# Reshaping a nanobody against a DUF596 protein

The target is a DUF596 domain-containing protein from *Pasteurella testudinis*, possibly just one domain of it. Every structure here is a model, and every effect on binding is an estimate untested by experiment.

Target sequence: MKKIKMDILAKSKGRTFIFLFNYFQQSYGCIEDNPRIKDLFLDFIVELMDKGELRLAYKGEYLIGSHREQVDTLKKAWPTHYNEDDPLFDIDNLWWYAYAPAGPVWIYENGDLIWECPA

Starting nanobody: QVQLQESGGGLVQAGGSLRLSCAASGSVFFSNPMGWYRQAPGKEREFVAGIKFSGSANYADSVKGRFTISRDNDTVYLQMNSLKPEDTAVYYCAARVLVSRRTLTGETYWGQGTQVTVSS

Backbone model:
């Protein structure tokens, strides 16, 4: 995994996907400027799952299926339209915080788990 | 829980520059958008500039090209160039903080304000 991705992971591990996504944007570009940022971020989640850094879960239960199939569930649910009426509005933070159908269970090398998925 | 402290206001002649700072403190989610609003006497508080944790910035039309917002973690800066008498106002730092997953509520936290006066 590239140094940039390792840095993003280090800053974000143990936290909600809000942090992972915002740090990802700081390095790879903002969603407002690059419409492909969502897909690139979801690919990064698959990479982290493949490397055993996290699993996806919702309300205490792990998602089933291949890593790509699980992440596709996130892709289908992620908002495709943004309202710009509130100048401090961040629909993606709200979505990851409240509406996302899964979140991370972080896996540490000693086997410890940190559950930051929706309860 | 979030406390916002503005600094950098003052008196300046038209055409001059000021740099405002806002330091956020407290134990809350600091990945939220932050920004600046202003309120002149007898007017409604109006949006000036905002910045997301991602670094994405947005501006009111009246300040675009003259003001630059930037962010270093939990400190937000507003560089104000080419100041006009119409920019005279109290400038407020603001942060929108998500406070509950269950109820989907967010709150806007405000600083106490810093006076900017632009003389002609």

Residues are numbered sequentially along each chain, not by an antibody scheme.

The site combines helices and loops. The nanobody's CDR1 meets target Phe19 and Asn93, while CDR2 covers a largely polar stretch from target Asn22 to Glu32. CDR3 lies against target Leu94, Tyr97 and Tyr99, and the framework rests on a target loop at Pro87 and Leu88.

All substitutions are in the nanobody. Each design is built from and compared with the working design, the best one so far.

## Design 1: Phe53→Tyr + Ser56→Asn

This CDR2 pair is predicted to bind much worse. Originally, Phe53 lies against target Asn22 and Tyr23, and Ser56 touches target Cys30 and hydrogen-bonds to Glu32. The variant cannot be placed reliably, so its contacts offer no explanation.

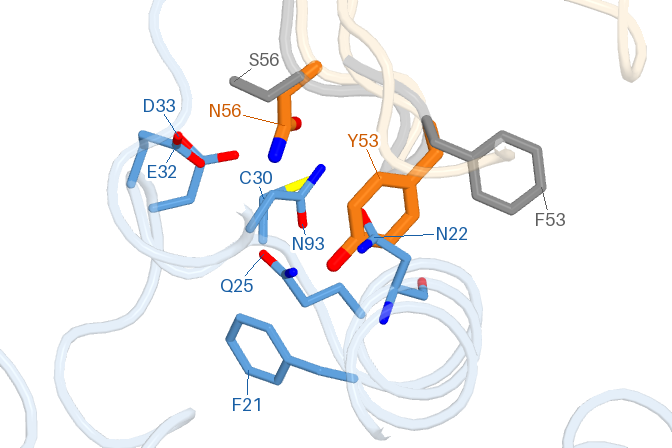
Phe53→Tyr + Ser56→Asn laid onto the earlier pose, with old side chains gray, new ones orange and target residues, including Asn22, Cys30 and Glu32, blue. Only one of the repeated predictions is pictured each time, with dashes for its possible hydrogen bonds; only those that persist from model to model count as bonds in the text.

## Design 2: Phe53→Ile + Leu104→Val

These substitutions are computed to be unfavorable. Isoleucine removes the CDR2 ring beside target Tyr23, and valine shortens the CDR3 side chain touching target Tyr99. Either might weaken packing, but the modeled arrangement is too uncertain to tell.

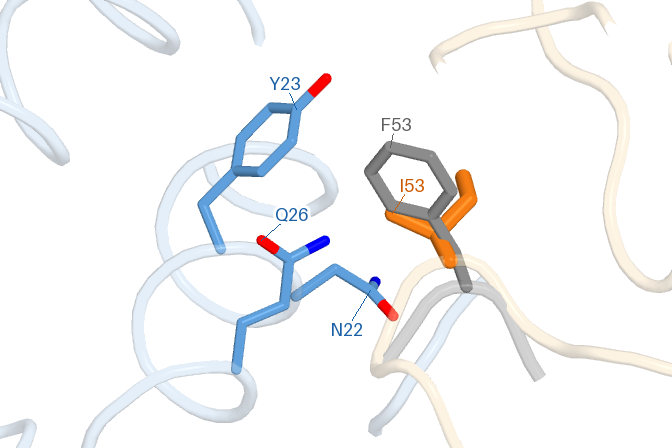
Phe53→Ile beside target Asn22, Tyr23 and Gln26.

## Design 3: Leu104→Ile + Gly106→Leu

With these CDR3 changes, the nanobody is predicted to bind better. Ile104 keeps target Tyr99 and also reaches Ala98. Leu106 meets target Phe89, where glycine made no lasting contact, and nanobody Arg96 now rests against target Leu88. Covering more nonpolar surface probably helps, though neither substitution can be credited alone. Both enter the working design.

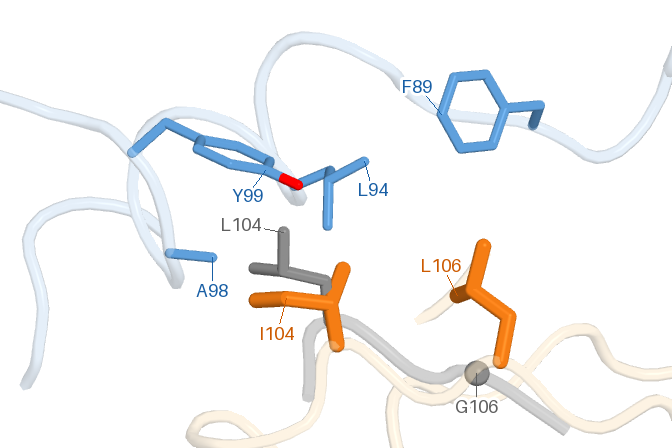
Leu104→Ile + Gly106→Leu with target Phe89, Leu94, Ala98 and Tyr99.

## Design 4: Ser56→Tyr

Tyrosine at this CDR2 position is computed to be favorable. It gives up serine's hydrogen bond to target Glu32 but spreads across Cys30, Glu32 and Asp33. A broad ring with a polar tip plausibly suits this acidic surface, covering it without being wholly greasy. Tyr56 is carried forward.

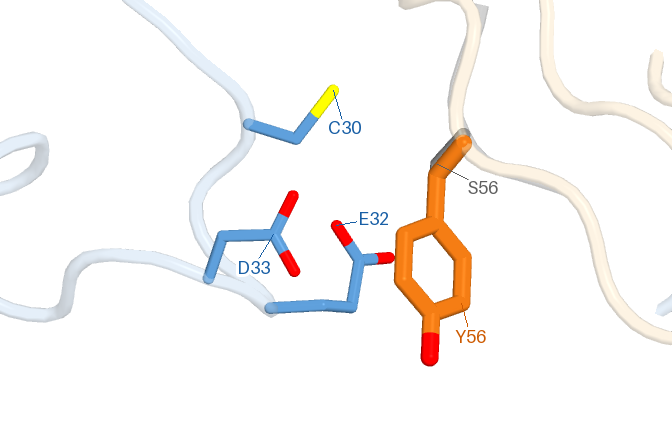
Ser56→Tyr against target Cys30, Glu32 and Asp33.

## Design 5: Tyr56→Leu

The leucine variant is predicted to bind far worse. It still touches target Cys30 and Glu32 but loses Asp33. Hydrophobic bulk alone seems insufficient here, and tyrosine's reach, flat face or hydroxyl may be what counts.

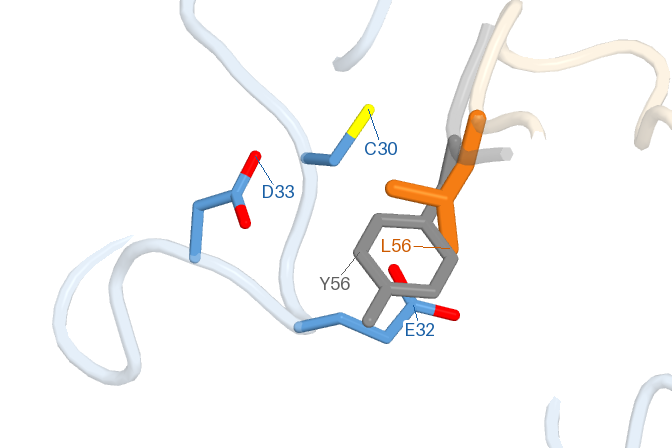
Tyr56→Leu beside target Cys30, Glu32 and Asp33.

## Design 6: Gly35→Leu + Lys52→Arg

This combination is computed to be unfavorable. In CDR1, Gly35 grazes target Leu88, whereas leucine finds no stable partner. In CDR2, Arg52 preserves lysine's salt bridge to target Glu32 but loses Asp90.

Nanobody Arg101 gains a salt bridge to target Glu116, yet Pro33, Phe47 and Arg96 lose contacts along the target's Pro87–Asp90 loop. The added bulk may disturb the fit against that loop.

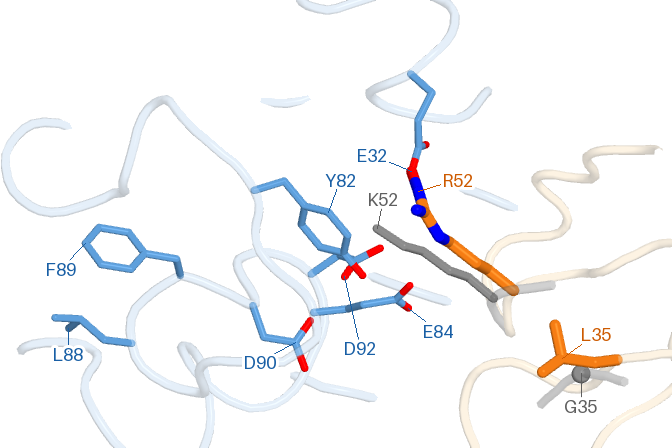
Gly35→Leu + Lys52→Arg near target Glu32, Leu88 and Asp90.

## Design 7: Ser54→Gln + Leu98→Ser

Here the computed effect is strongly unfavorable. Ser54 in CDR2 touches target Gln25 and hydrogen-bonds through its backbone to Asn22; glutamine instead bonds to target Gln25 and Asp92. In CDR3, shrinking Leu98 keeps target Leu94 but gives up Tyr97.

The nanobody shifts, breaking Ser31's backbone bond to target Asn93 and Pro33's contacts with target Leu88 and Asp90. The new hydrogen bonds apparently cannot make up for these losses.

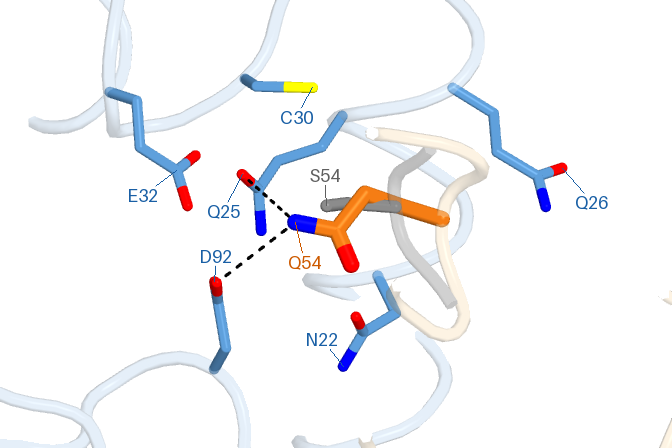
Ser54→Gln among target Asn22, Gln25, Cys30 and Asp92.

## Design 8: Phe30→Met + Phe53→Tyr

The design is predicted to bind about as well as before, and neither change is kept. In CDR1, methionine only brushes target Phe19, which Phe30 lay against. Tyr53 preserves the packing with target Asn22 and Tyr23 and the backbone bond to Gln26. The ring at position 30 may therefore be dispensable.

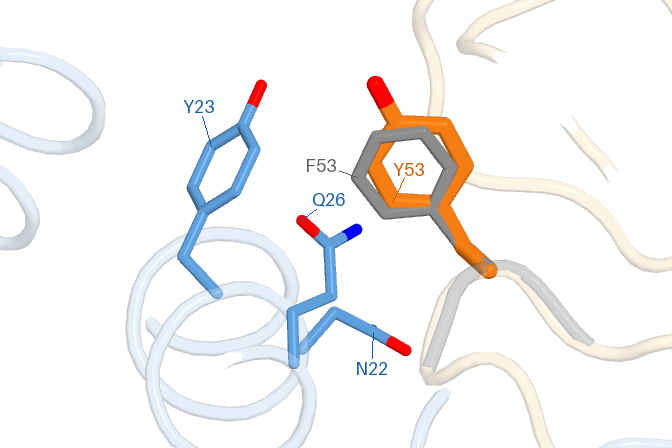
Phe53→Tyr with target Asn22, Tyr23 and Gln26.

## Design 9: Phe53→Tyr

On its own, this substitution is computed to be neutral, so Phe53 stays. Tyrosine retains the old contacts and adds a hydrogen bond to target Tyr23, which may merely replace one to water. This tolerance casts suspicion on Asn56 in design 1, although the background differs.

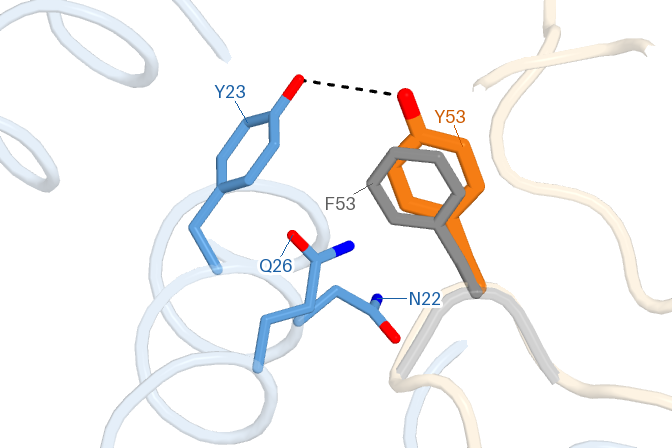
Phe53→Tyr alone, beside target Asn22, Tyr23 and Gln26.

## Design 10: Phe53→Leu + Ser54→Tyr

Moving the ring one position along CDR2 is predicted to make binding much worse. Leu53 loses target Tyr23 and scarcely reaches Asn22 and Gln26. Tyr54 spreads over target Gln26 and Cys30 and hydrogen-bonds to Glu32, but nanobody Ser31 loses its bond to target Asn93. Despite new contacts elsewhere, including a salt bridge from Lys52 to target Asp90, the original packing seems hard to replace.

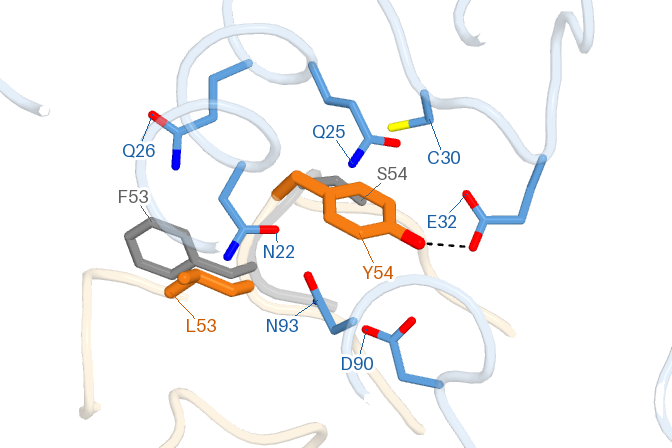
Phe53→Leu + Ser54→Tyr near target Asn22, Gln26, Cys30 and Glu32.

## Design 11: Tyr56→Gly + Leu106→Phe

The pair is computed to be highly unfavorable. Glycine loses target Asp33 and hardly meets Cys30 or Glu32. Phe106 keeps target Phe89 and reaches Leu94, while nanobody Leu98 loses that same leucine. Given design 5, removing Tyr56 is the likelier cause, though it is not isolated here.

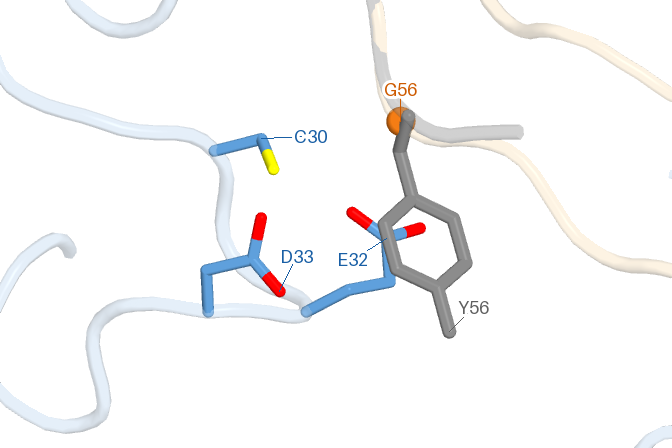
Tyr56→Gly beside target Cys30, Glu32 and Asp33.

## Design 12: Ser54→Arg + Ser100→Tyr

This variant is predicted to bind worse. Arg54 reaches beyond serine's partners to form salt bridges with target Glu32 and Asp90. Position 100 in CDR3 goes from no steady contact to glancing off target Tyr97. Meanwhile, nanobody Arg101 loses Tyr97, and Ile104 trades target Tyr99 for it. The CDR3 rearrangement may outweigh the attractive charge pairing.

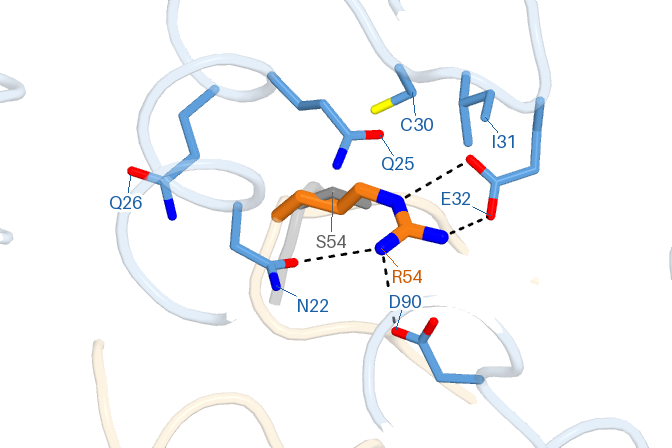
Ser54→Arg among target Asn22, Gln25, Glu32 and Asp90.

## Design 13: Tyr56→Ser + Leu106→Gly

Restoring these starting residues is computed to be very unfavorable. Ser56 regains its hydrogen bond to target Glu32 but loses Asp33, and Gly106 leaves target Phe89. The nanobody moves, pulling Ser31 from target Asn93 and Pro33 from target Leu88 and Asp90. The larger side chains may jointly hold it in place.

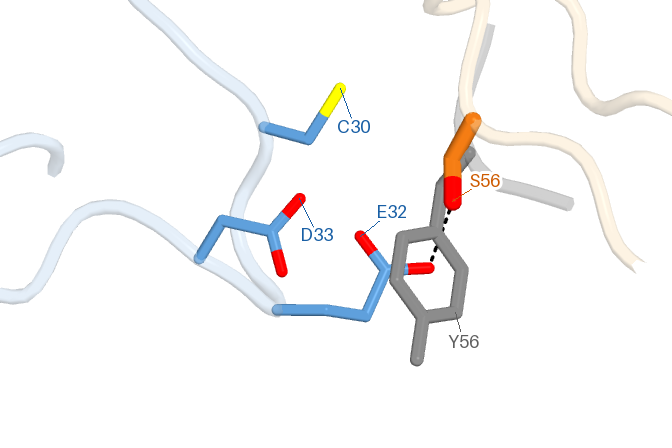
Tyr56→Ser with target Cys30, Glu32 and Asp33.

## Design 14: Asn58→Val + Arg101→Leu

Predicted binding is essentially unchanged, and the working design stands. Valine drops Asn58's faint CDR2 contact with target Pro87. In CDR3, Leu101 stays against target Tyr97 but lacks arginine's hydrogen bond to that residue's backbone and its contact with Ala98. Nanobody Leu98 also loses target Leu94. Arginine's charge seems unnecessary at position 101.

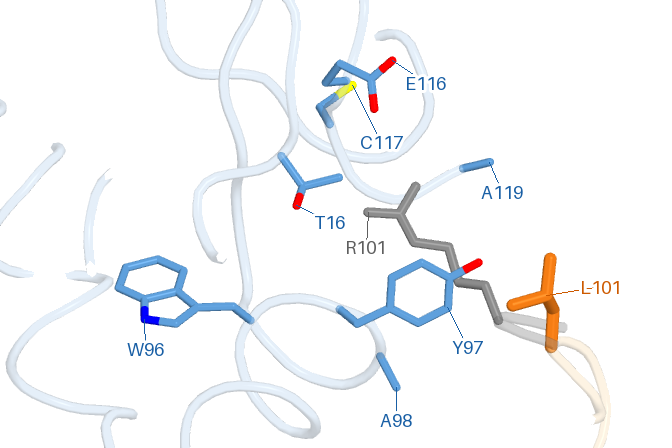
Arg101→Leu near target Tyr97, Ala98 and Glu116.

## Design 15: Arg96→Asn + Arg101→Leu

Replacing both CDR3 arginines is predicted to make binding worse. Arg96 forms a salt bridge with target Asp86 and leans on Leu88; the shorter, neutral asparagine does neither. Leu101 still meets target Tyr97, but nanobody Ser31, Leu98 and Ile104 lose target Asn93, Leu94 and Tyr99, respectively. Since design 14 tolerates Leu101, losing Arg96 is the more probable cause.

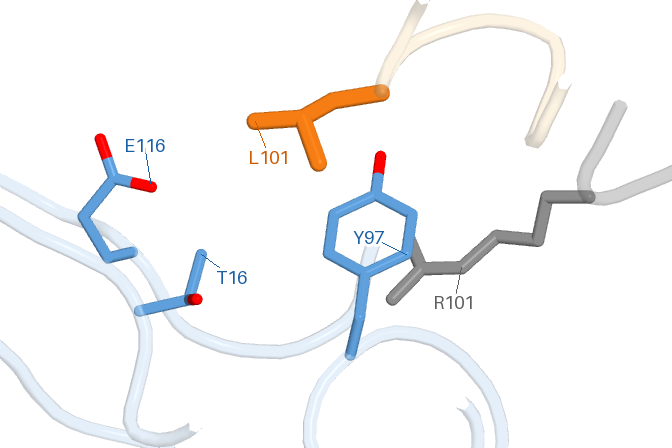
Arg101→Leu near target Thr16, Tyr97 and Glu116, with the old nanobody laid onto the new pose.

## Design 16: Phe53→Leu + Ser54→Asp

These CDR2 substitutions are computed to be strongly unfavorable. They remove the ring beside target Tyr23 and replace the serine at target Gln25 with an acid. Repulsion from target Glu32 is conceivable, but no dependable model of the complex emerges to support it.

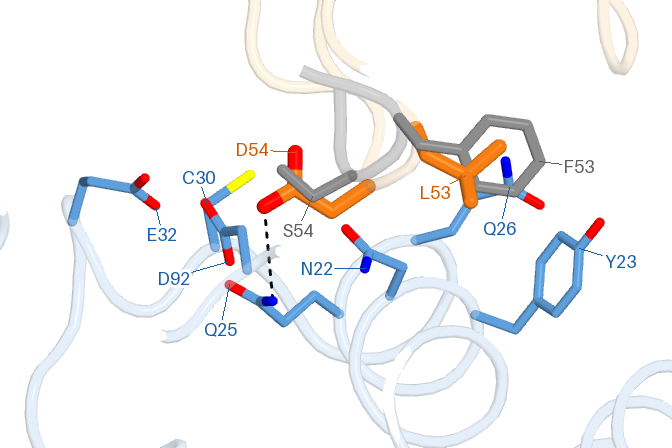
Phe53→Leu + Ser54→Asp near target Tyr23, Gln25, Glu32 and Asp92.

## Design 17: Phe30→Ser + Ser31→Pro

With this CDR1 pair, the design is predicted to bind better. Ser30 retains only a trace of phenylalanine's contact with target Phe19. Pro31 nestles against target Ile18, Phe19 and Asn22 while keeping the backbone bond to Asn93. Proline's compact ring plausibly suits this helix face and may stiffen the loop, though it is not tested alone. Both changes join the working design.

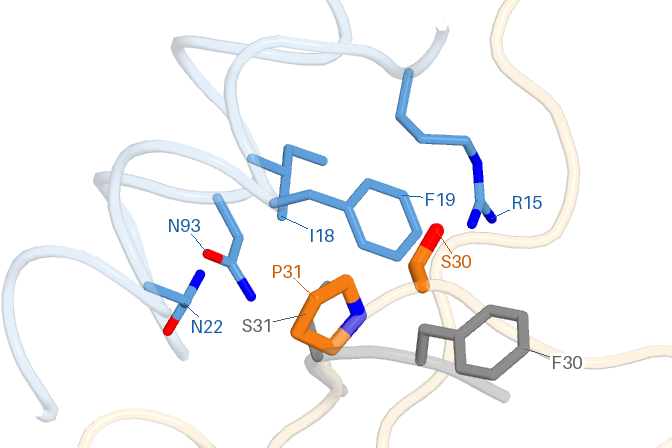
Phe30→Ser + Ser31→Pro beside target Ile18, Phe19, Asn22 and Asn93.

## Design 18: Ser54→Val + Arg101→Phe

The variant is predicted to bind much worse. Val54 touches target Asn22, Gln25 and Cys30 but lacks serine's backbone bond to Asn22. Phe101 stays against target Tyr97 without arginine's hydrogen bonds to it and Glu116. Nanobody Tyr56 also loses target Asp33, and Leu98 loses target Leu94. Branching at position 54 may unsettle CDR2, but Phe101 could share the cost.

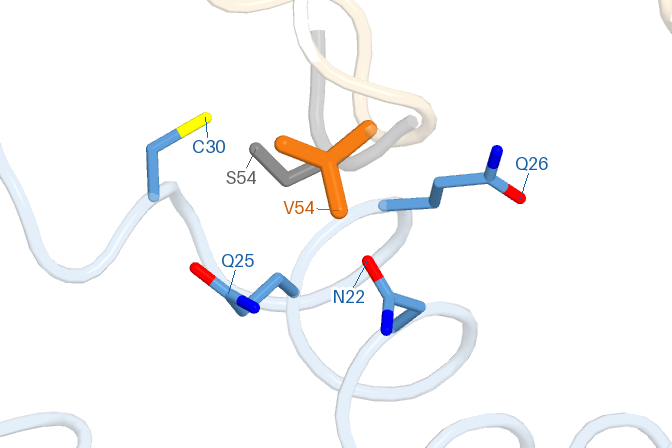
Ser54→Val among target Asn22, Gln25, Gln26 and Cys30.

## The resulting nanobody

Design 17 is the best overall, carrying Phe30→Ser + Ser31→Pro + Ser56→Tyr + Leu104→Ile + Gly106→Leu. Its interface is modeled with confidence, and it is predicted to bind far better than the starting nanobody.

Final sequence: QVQLQESGGGLVQAGGSLRLSCAASGSVFSPNPMGWYRQAPGKEREFVAGIKFSGYANYADSVKGRFTISRDNDTVYLQMNSLKPEDTAVYYCAARVLVSRRTITLETYWGQGTQVTVSS

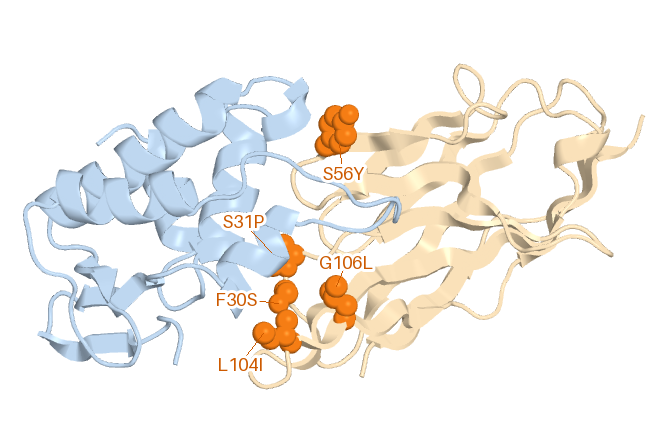
The final complex, with the target pale blue, the nanobody pale orange and side chains that differ from the start as orange spheres.

## What this target wants

In CDR2, the predictions favor tyrosine at 56 across target Cys30, Glu32 and Asp33, the only gain traced to a single substitution. They also favor phenylalanine or tyrosine at 53 against target Asn22 and Tyr23, a small serine at 54, and Lys52 paired with target Glu32.

In CDR3, they favor hydrophobic side chains: Leu98 at target Leu94 and Tyr97, Ile104 at target Ala98 and Tyr99, and Leu106 at target Phe89. Arg96 supplies a long, positive partner for target Asp86, while position 101 appears to accept leucine.

In CDR1, the favored pairing is Ser30 with Pro31, which fits against target Ile18 and Phe19 and keeps the backbone bond to Asn93. Nanobody Pro33, Tyr37 and Phe47 complete the modeled interface around target Pro87 and Leu88.

The predictions argue against replacing Tyr56 with a small or aliphatic residue. Removing the ring at 53, enlarging Ser54 and adding bulk at 35 and 52 also look risky, although each is tested only in a pair. Extra hydrogen bonds and salt bridges bring no predicted gain when the surrounding fit is lost.